# Substitutions in a nanobody directed at a Penicillium CENP-V/GFA domain-containing protein

Target, a CENP-V/GFA domain-containing protein from Penicillium: MPAGSCFCKNVRVEYDGEPIVTALCHCIDCRKLTGGLYSYNFLVNTADLRITGNPKAVPKSADSGNSIKNYFCPDCGTPLYGHKLTSSGEPDEATVLRAGILDDVDVIQQQIPGVELYTARRICWVKPFEEAIQSEGMLPAR

Starting binder, a 114-residue nanobody: QVQLQESGGGLVQAGGSLRLSCAASGSVSRNNFMGWYRQAPGKQREFVAISVSRYLIYAGSVKGRFTISRDNAKNTVYLQMNSLEPEDTAVYYCNVRKKRDRYWGQGTQVTVSA

Modelled complex:
Amino acid sequence: MPAGSCFCKNVRVEYDGEPIVTALCHCIDCRKLTGGLYSYNFLVNTADLRITGNPKAVPKSADSGNSIKNYFCPDCGTPLYGHKLTSSGEPDEATVLRAGILDDVDVIQQQIPGVELYTARRICWVKPFEEAIQSEGMLPAR
Amino acid sequence: QVQLQESGGGLVQAGGSLRLSCAASGSVSRNNFMGWYRQAPGKQREFVAISVSRYLIYAGSVKGRFTISRDNAKNTVYLQMNSLEPEDTAVYYCNVRKKRDRYWGQGTQVTVSA
């Protein structure tokens, strides 16, 4: 099972199986949430994700009216994962996991980006990953 | 190893429709990217459409005209091409991506006459 943690190791994550989608995201939220020029995310089934510790939720309202929660370590601030909430207030079927928190580098190296999202916002001197499908926006199916 | 066989290409008049099929043999899961690229004469191969899990991704030039669908039980992906234009003339290739590996079919010719 792939596993990782925040910088201080107080919050741990594990997931079963393989990611549904692997994505580089150039949106403004990803830059703000991570402090990087983009984020690298593994989209995983929420049911396959296990969390140990007490991550802090930071809510956000999306332009669509959906509620989103992003989770951070309350002690060291590491961004960990996020998801939308359903209309009934439950976590969505899919959770966006920040791939950089995973302990096993081979997992990250084997799971190369399948897509790049919000590519119009890519910082102009950052090279596209040529093997990834380039999308100007989010994945349309959700 | 994955082997891909495209079918359904042909000659059609502008405004017409075609449906492409691609059957994969070998190990392909619903979480592998499966879809279509095309290459017109003298041009580079370009992305058309891809299916992964519940997500569908289209090139801007075909959005609204082409529909990708996938039968994971049969390891088969389909491309319904409507409102075809002469600019859609190309060899259409099926593609599967498994982590770092890419697999391609032989291609099927689609020709759209004015």

The site centred on hydrophobic strand residues of the target (Ile20, Val21, Leu43, Val115 and Ile133), with Leu139 and Ala141 in its C-terminal loop and acidic Glu18 and Glu131 in other loops. The starting binder met the hydrophobic surface mainly through CDR2, Phe33 of CDR1 and framework Phe47, while basic residues of CDR3 reached the glutamates.

Residues are numbered sequentially along each chain, not by an antibody scheme, and all substitutions were in the binder. Every structure and binding outcome described here was computed rather than measured.

(1) For the tyrosine 55 to lysine variant, the predicted verdict was an impaired binder. In the starting design, Tyr55 of CDR2 lay against target Ile20, Val21, Leu43, Leu139 and Ala141. The variant could not be placed reliably on the target, but a flexible, charged side chain probably suited this nonpolar patch less well than a ring. The starting design remained the current lead.

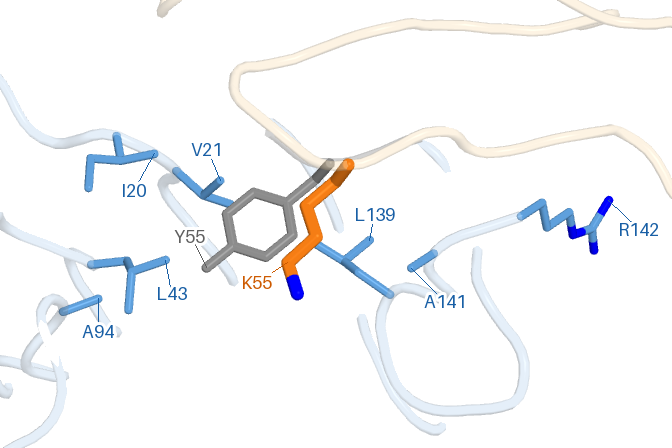
Tyrosine 55 to lysine, with the old side chain in gray, the new one in orange and target residues, including Val21, Leu43 and Leu139, in blue. The close-ups each come from a single predicted structure, whose polar contacts are dashed; only those that persist from model to model count as bonds in the text.

(2) With valine 52 to leucine and arginine 102 to serine, predicted binding resembled that of the current lead. Leu52 in CDR2 preserved the contact with target Val21. Ser102 in CDR3 gave up the arginine's packing and backbone hydrogen bond with target Glu131, and binder Phe33 lost touch with target Val115. These losses appeared tolerable, but neither substitution was kept.

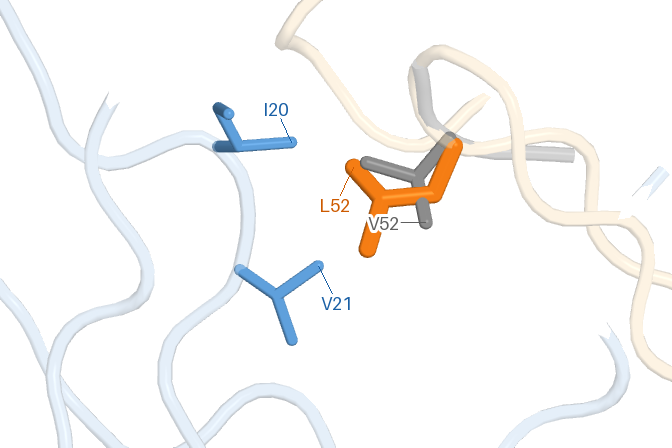
Valine 52 to leucine, beside target Ile20 and Val21.

(3) The binder bearing phenylalanine 33 to tryptophan was predicted to outperform the current lead, and replaced it. Phe33 had contacted target Gly114, Val115 and Ile133. Trp33 kept Gly114 and Ile133, reached target Val21 and hydrogen-bonded to the backbone of target Ile20, while binder Val52 lost its Val21 contact. The larger indole ring, which also carries a hydrogen-bond donor, plausibly spanned these strands better.

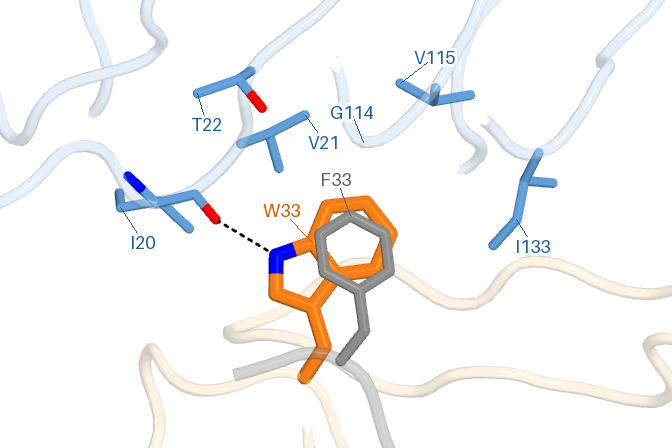
Phenylalanine 33 to tryptophan, with target Ile20, Val21, Gly114, Val115 and Ile133.

(4) The computed verdict on tryptophan 33 to leucine with lysine 99 to histidine was reduced binding. The pair removed the indole lying on target Val21, Gly114 and Ile133, along with the CDR3 lysine that formed a salt bridge to target Glu18. Leucine is smaller and histidine mostly uncharged, so either could have been responsible. No dependable model of the complex emerged.

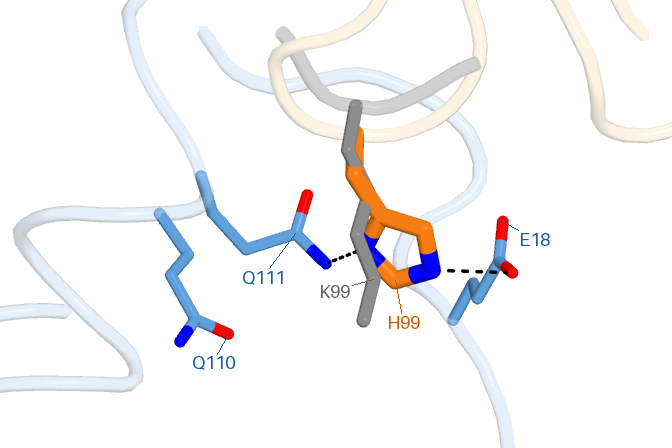
Lysine 99 to histidine, near target Glu18, Gln110 and Gln111.

(5) With tyrosine 55 to valine and leucine 56 to tyrosine, the modelled grip on the target was looser than before. Val55 touched target Val21 in place of Leu43 and Ala141. Tyr56 only grazed target Pro140, whereas the leucine had rested on target Arg142. Binder Arg54 also lost a salt bridge to target Asp92 and a backbone hydrogen bond to Arg142, suggesting a wider disturbance of CDR2.

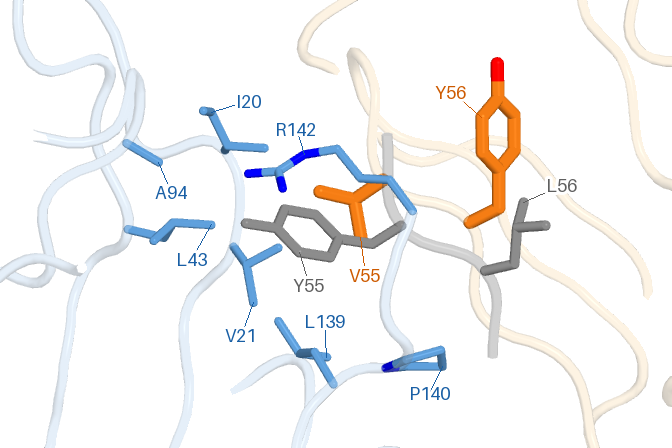
Tyrosine 55 to valine and leucine 56 to tyrosine, with target Val21, Leu43, Pro140 and Arg142.

(6) Asparagine 31 to methionine was expected to make binding neither stronger nor weaker. Asn31 of CDR1 had only skimmed target Ile20 and Asn45, and the nonpolar methionine settled against Ile20. The closer contact brought no evident benefit, and Asn31 was retained.

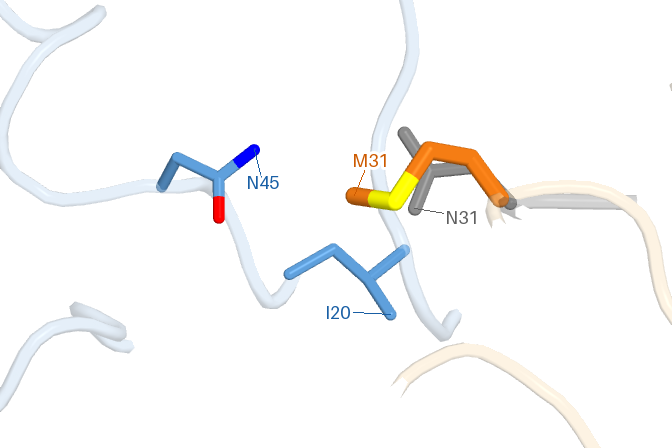
Asparagine 31 to methionine, beside target Ile20 and Asn45.

(7) For tyrosine 55 to serine, the prediction was a severely impaired binder. The tyrosine had covered target Leu43 and Ala141 in the current lead, and the variant had no trustworthy bound arrangement. A small polar side chain presumably left that hydrophobic surface unfilled.

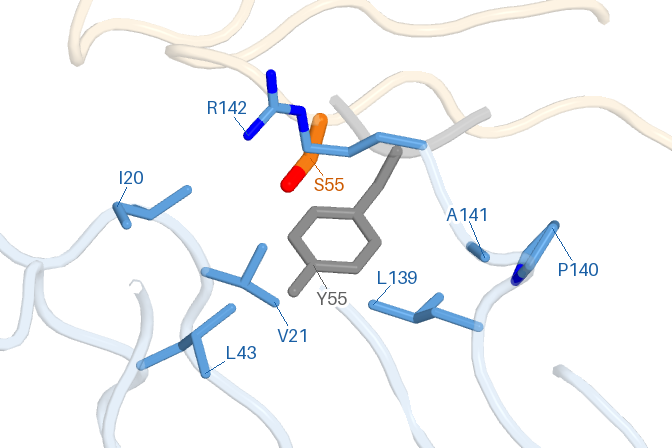
Tyrosine 55 to serine, with target Val21, Leu43, Leu139 and Ala141.

(8) With arginine 54 to glutamate and leucine 56 to threonine, computed binding was similar to that of the current lead. Glu54 lost the salt bridge to target Asp92, but kept the backbone hydrogen bond to target Arg142 and lay against that residue. Thr56 left Arg142 and brushed target Pro140. Binder Trp33 and Ile57 both gained contact with target Val115, possibly offsetting the losses. The pair was not carried forward.

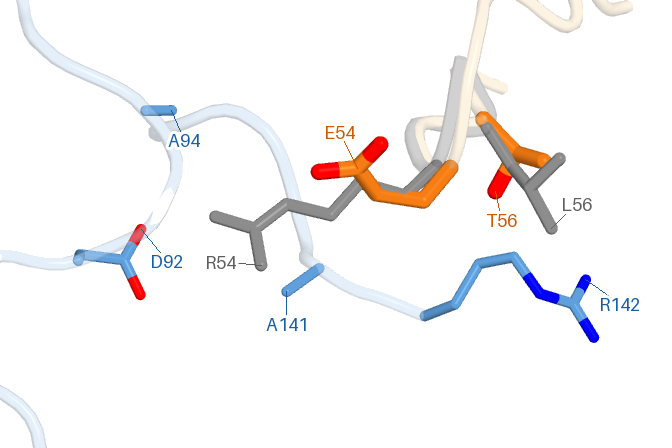
Arginine 54 to glutamate and leucine 56 to threonine, near target Asp92 and Arg142.

(9) The binder bearing tyrosine 55 to glutamate was predicted to underperform the current lead by a wide margin. The ring that had met target Leu43 and Ala141 was gone, and the variant's position on the target was uncertain. The cost of burying a carboxylate among nonpolar side chains was a likely cause.

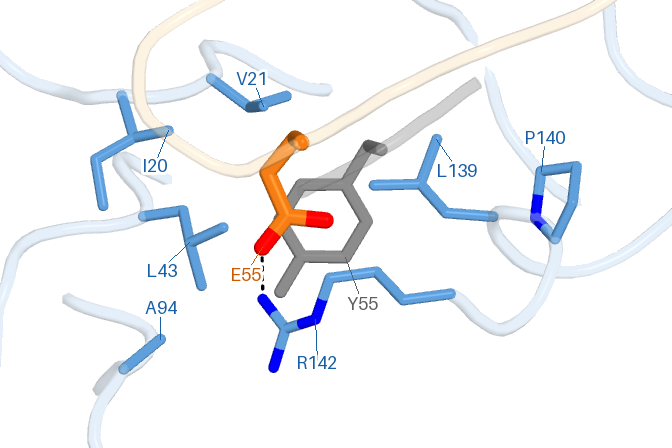
Tyrosine 55 to glutamate, with target Ile20, Val21, Leu43 and Leu139.

(10) The predicted verdict on serine 53 to tryptophan with isoleucine 57 to glutamate was greatly improved binding. In CDR2, Ser53 had scarcely reached target Ile20 and Arg142, whereas Trp53 lay across target Ile20, Leu43, Glu93 and Ala94. Glu57 kept the contact with target Leu139 and exchanged packing on Ile133 for a hydrogen bond to target Ser135. Binder Trp33 gained target Val115, and binder Leu56 formed a backbone hydrogen bond with target Pro140. Both added burial and new polar bonds may have helped, but the substitutions were not tested apart. This variant became the current lead.

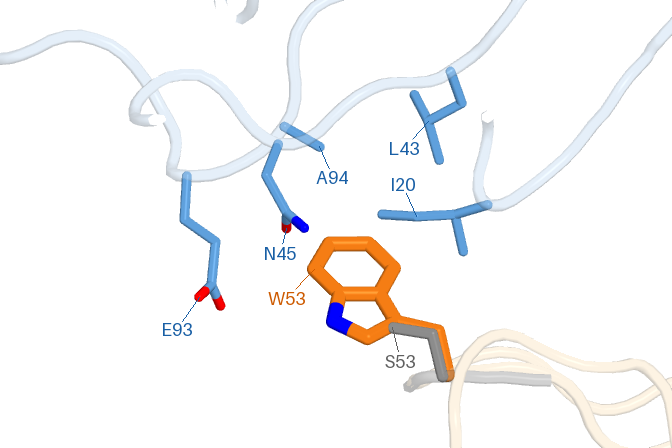
Serine 53 to tryptophan, with target Ile20, Leu43, Glu93 and Ala94.

(11) With isoleucine 50 to glycine and leucine 56 to methionine, the modelled grip was no tighter or looser than before. Gly50 in CDR2 gave up the contact with target Ile133, while Met56 reproduced the leucine's interactions. Binder Trp33 lost target Ile20, Val21 and Gly114 but gained Leu139. Binder Glu57 reached Ile133 and binder Arg102 formed a salt bridge to target Glu131, perhaps in compensation. Neither substitution was retained.

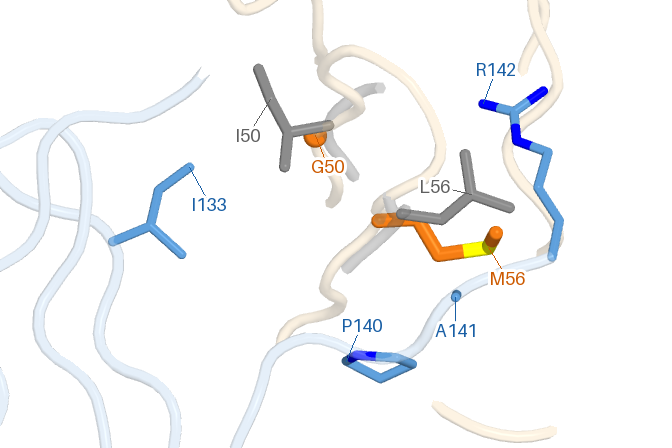
Leucine 56 to methionine and isoleucine 50 to glycine, with target Ile133, Pro140 and Arg142.

(12) Tyrosine 55 to phenylalanine was expected neither to strengthen nor to weaken binding. Both rings contacted target Val21, Leu43, Leu139 and Ala141. Elsewhere, binder Ser51 and Arg102 gained polar contacts with target Arg142 and Glu131, respectively, and binder Val52 lost target Ile20. Together with the earlier substitutions here, this suggested that the ring mattered and the hydroxyl was dispensable. Tyr55 stayed.

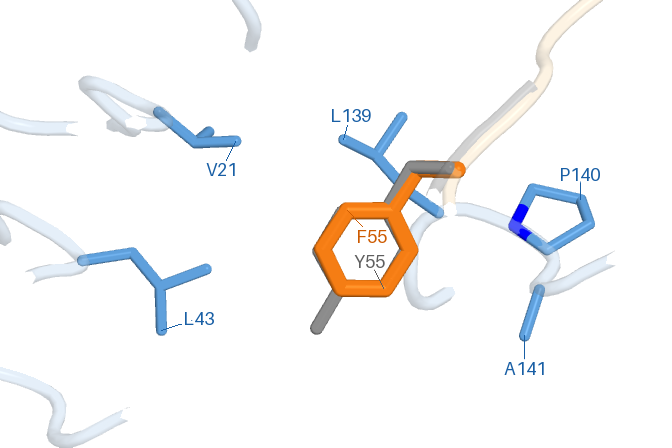
Tyrosine 55 to phenylalanine, with target Val21, Leu43, Leu139 and Ala141.

(13) For isoleucine 50 to threonine, the prediction was an improved binder, which became the current lead. The smaller, more polar threonine still touched target Ile133, now joined by binder Glu57. Binder Val52 shifted from target Ile20 to Val21, and binder Trp33 lost its Val21 contact and its hydrogen bond to Ile20. Binder Arg54 came near the like charge of target Lys84. These mixed changes did not clearly explain the gain.

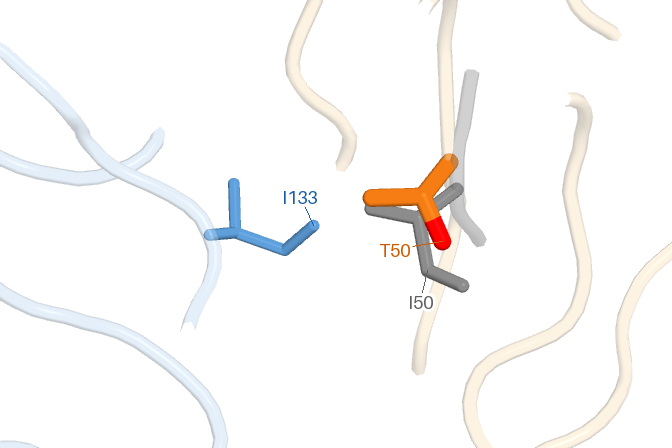
Isoleucine 50 to threonine, beside target Ile133.

(14) With asparagine 31 to serine and arginine 54 to glutamine, predicted binding trailed that of the current lead. Ser31 made only glancing contact with target Pro19 and Ile20, where the asparagine had packed against Ile20. Gln54 kept the backbone bond to target Arg142 and removed the like charge near target Lys84, but forfeited salt bridges to target Asp92 and Glu93. Binder Arg100 also lost a hydrogen bond to the backbone of target Gln109. Since glutamate had been tolerated at position 54 in an earlier lead, lost charge was at most a tentative explanation.

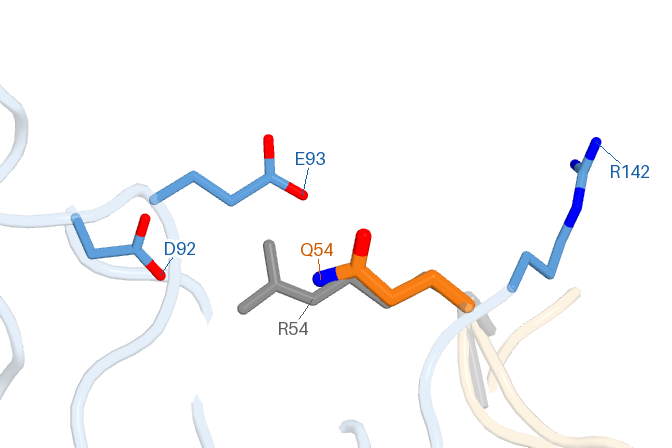
Arginine 54 to glutamine, with target Asp92, Glu93 and Arg142.

(15) The binder bearing valine 52 to tryptophan and tryptophan 53 to asparagine was predicted to fall far short of the current lead. Val52 had fitted against target Val21, and Trp53 had covered target Ile20, Leu43, Glu93 and Ala94. Crowding at position 52, lost burial at position 53 or both could account for the result, although no convincing complex was obtained to distinguish them.

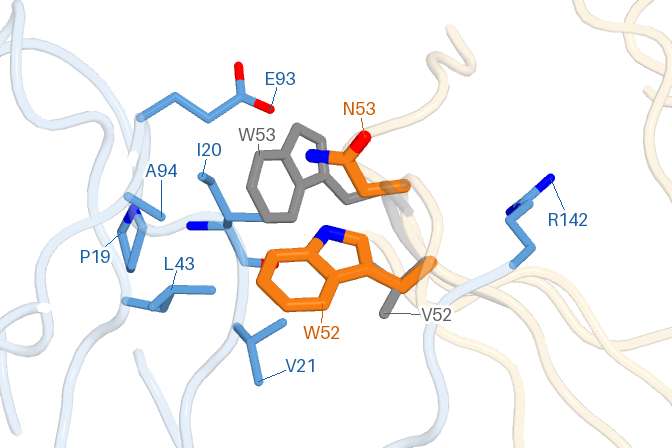
Tryptophan 53 to asparagine and valine 52 to tryptophan, laid onto the earlier design's pose, with target Ile20, Val21, Leu43 and Glu93.

(16) The computed verdict on tryptophan 33 to glutamate with lysine 99 to phenylalanine was sharply reduced binding. Trp33 had rested on target Gly114, Val115 and Ile133, while Lys99 had paired with target Glu18 and touched Gln111. The variant's binding mode was unresolved. Each substitution appeared mismatched, one offering a charge to a hydrophobic surface and the other a nonpolar ring to an acid.

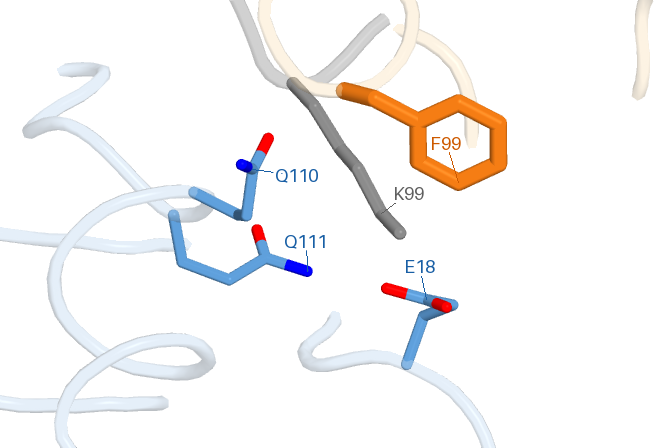
Lysine 99 to phenylalanine, laid onto the earlier design's pose, with target Glu18, Gln110 and Gln111.

(17) With leucine 56 to alanine and arginine 97 to asparagine, the modelled grip was tighter than before, and both were carried forward. Ala56 kept the backbone hydrogen bond to target Pro140 and the contact with Arg142, so a large side chain seemed unnecessary. Asn97 in CDR3 lost the arginine's hydrogen bond to the backbone of target Glu131, and binder Arg102 stopped packing against that residue. Binder Trp33 gained target Leu139 as binder Glu57 moved from Leu139 to Pro140. The contacts offered no clear reason for the improvement, and neither substitution could be credited alone.

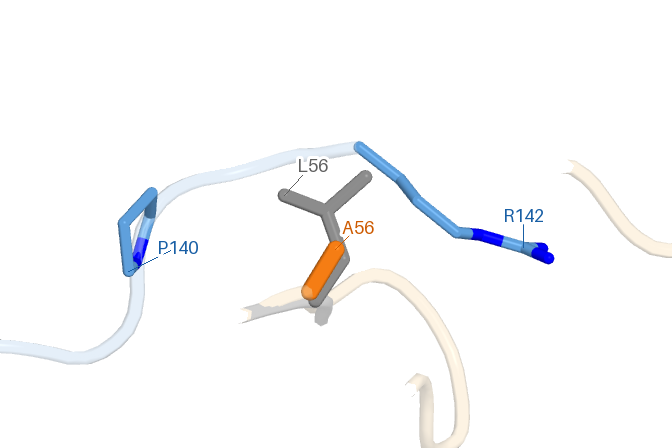
Leucine 56 to alanine, beside target Pro140 and Arg142.

(18) With tyrosine 55 to serine and lysine 99 to phenylalanine, predicted binding lagged far behind that of the current lead. Ser55 retained target Leu139 but lost Val21 and Leu43. Phe99 touched target Gln111 but could not replace the salt bridge to target Glu18, and binder Glu57 lost target Pro140. Serine at position 55 had already been very costly alone, so the contribution of Phe99 remained uncertain.

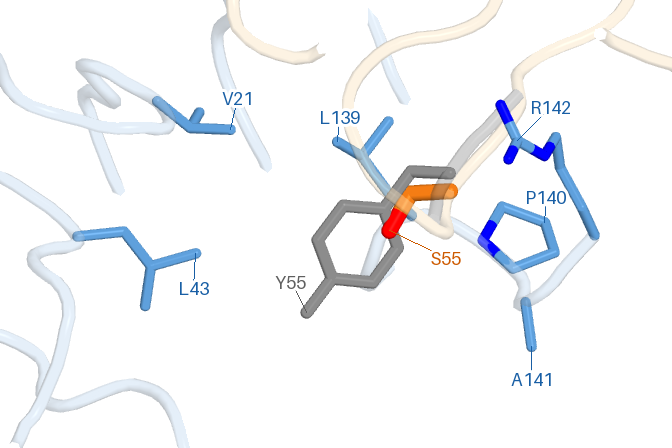
Tyrosine 55 to serine, with target Val21, Leu43, Leu139 and Pro140.

The best design overall was variant 17, which had a confidently modelled interface and was predicted to bind far better than the starting design. It carried phenylalanine 33 to tryptophan, isoleucine 50 to threonine, serine 53 to tryptophan, leucine 56 to alanine, isoleucine 57 to glutamate and arginine 97 to asparagine.

Final binder: QVQLQESGGGLVQAGGSLRLSCAASGSVSRNNWMGWYRQAPGKQREFVATSVWRYAEYAGSVKGRFTISRDNAKNTVYLQMNSLEPEDTAVYYCNVNKKRDRYWGQGTQVTVSA

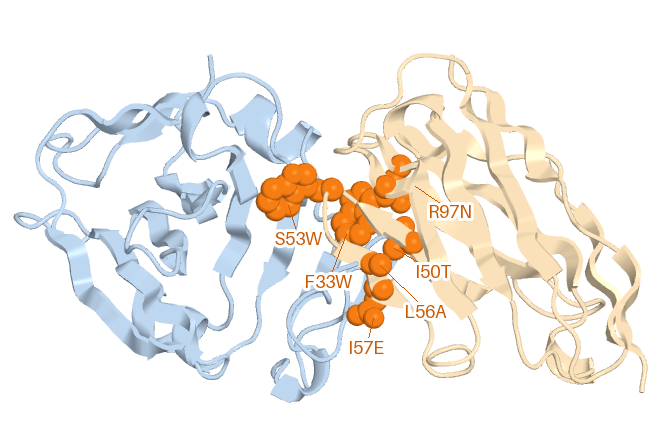
The final complex, with the target in pale blue, the binder in pale orange and the side chains that differ from the start as orange spheres.

For this target, the predictions favored large aromatic side chains over the hydrophobic strands. These were binder Trp33 against target Gly114, Val115, Ile133 and Leu139; binder Trp53 against target Ile20, Leu43 and Ala94; and tyrosine or phenylalanine at binder position 55 against target Val21, Leu43 and Leu139. Trp53 was favored in combination with Glu57, which hydrogen-bonded to target Ser135. Threonine was preferred to isoleucine at binder position 50. Binder positions 54 and 56 bonded to target Arg142 and Pro140 through the backbone, which may explain why they tolerated some variation in side chain.

Around this core, the favored design kept binder Arg54, Lys99 and Arg102 opposite target Asp92 and Glu93, Glu18 and Glu131, respectively, although none of these charges was tested alone. The predictions argued most directly against small polar or charged residues at position 55. On the evidence of paired substitutions, they also disfavored giving up the rings at positions 33 and 53, replacing Lys99, or placing tryptophan at position 52.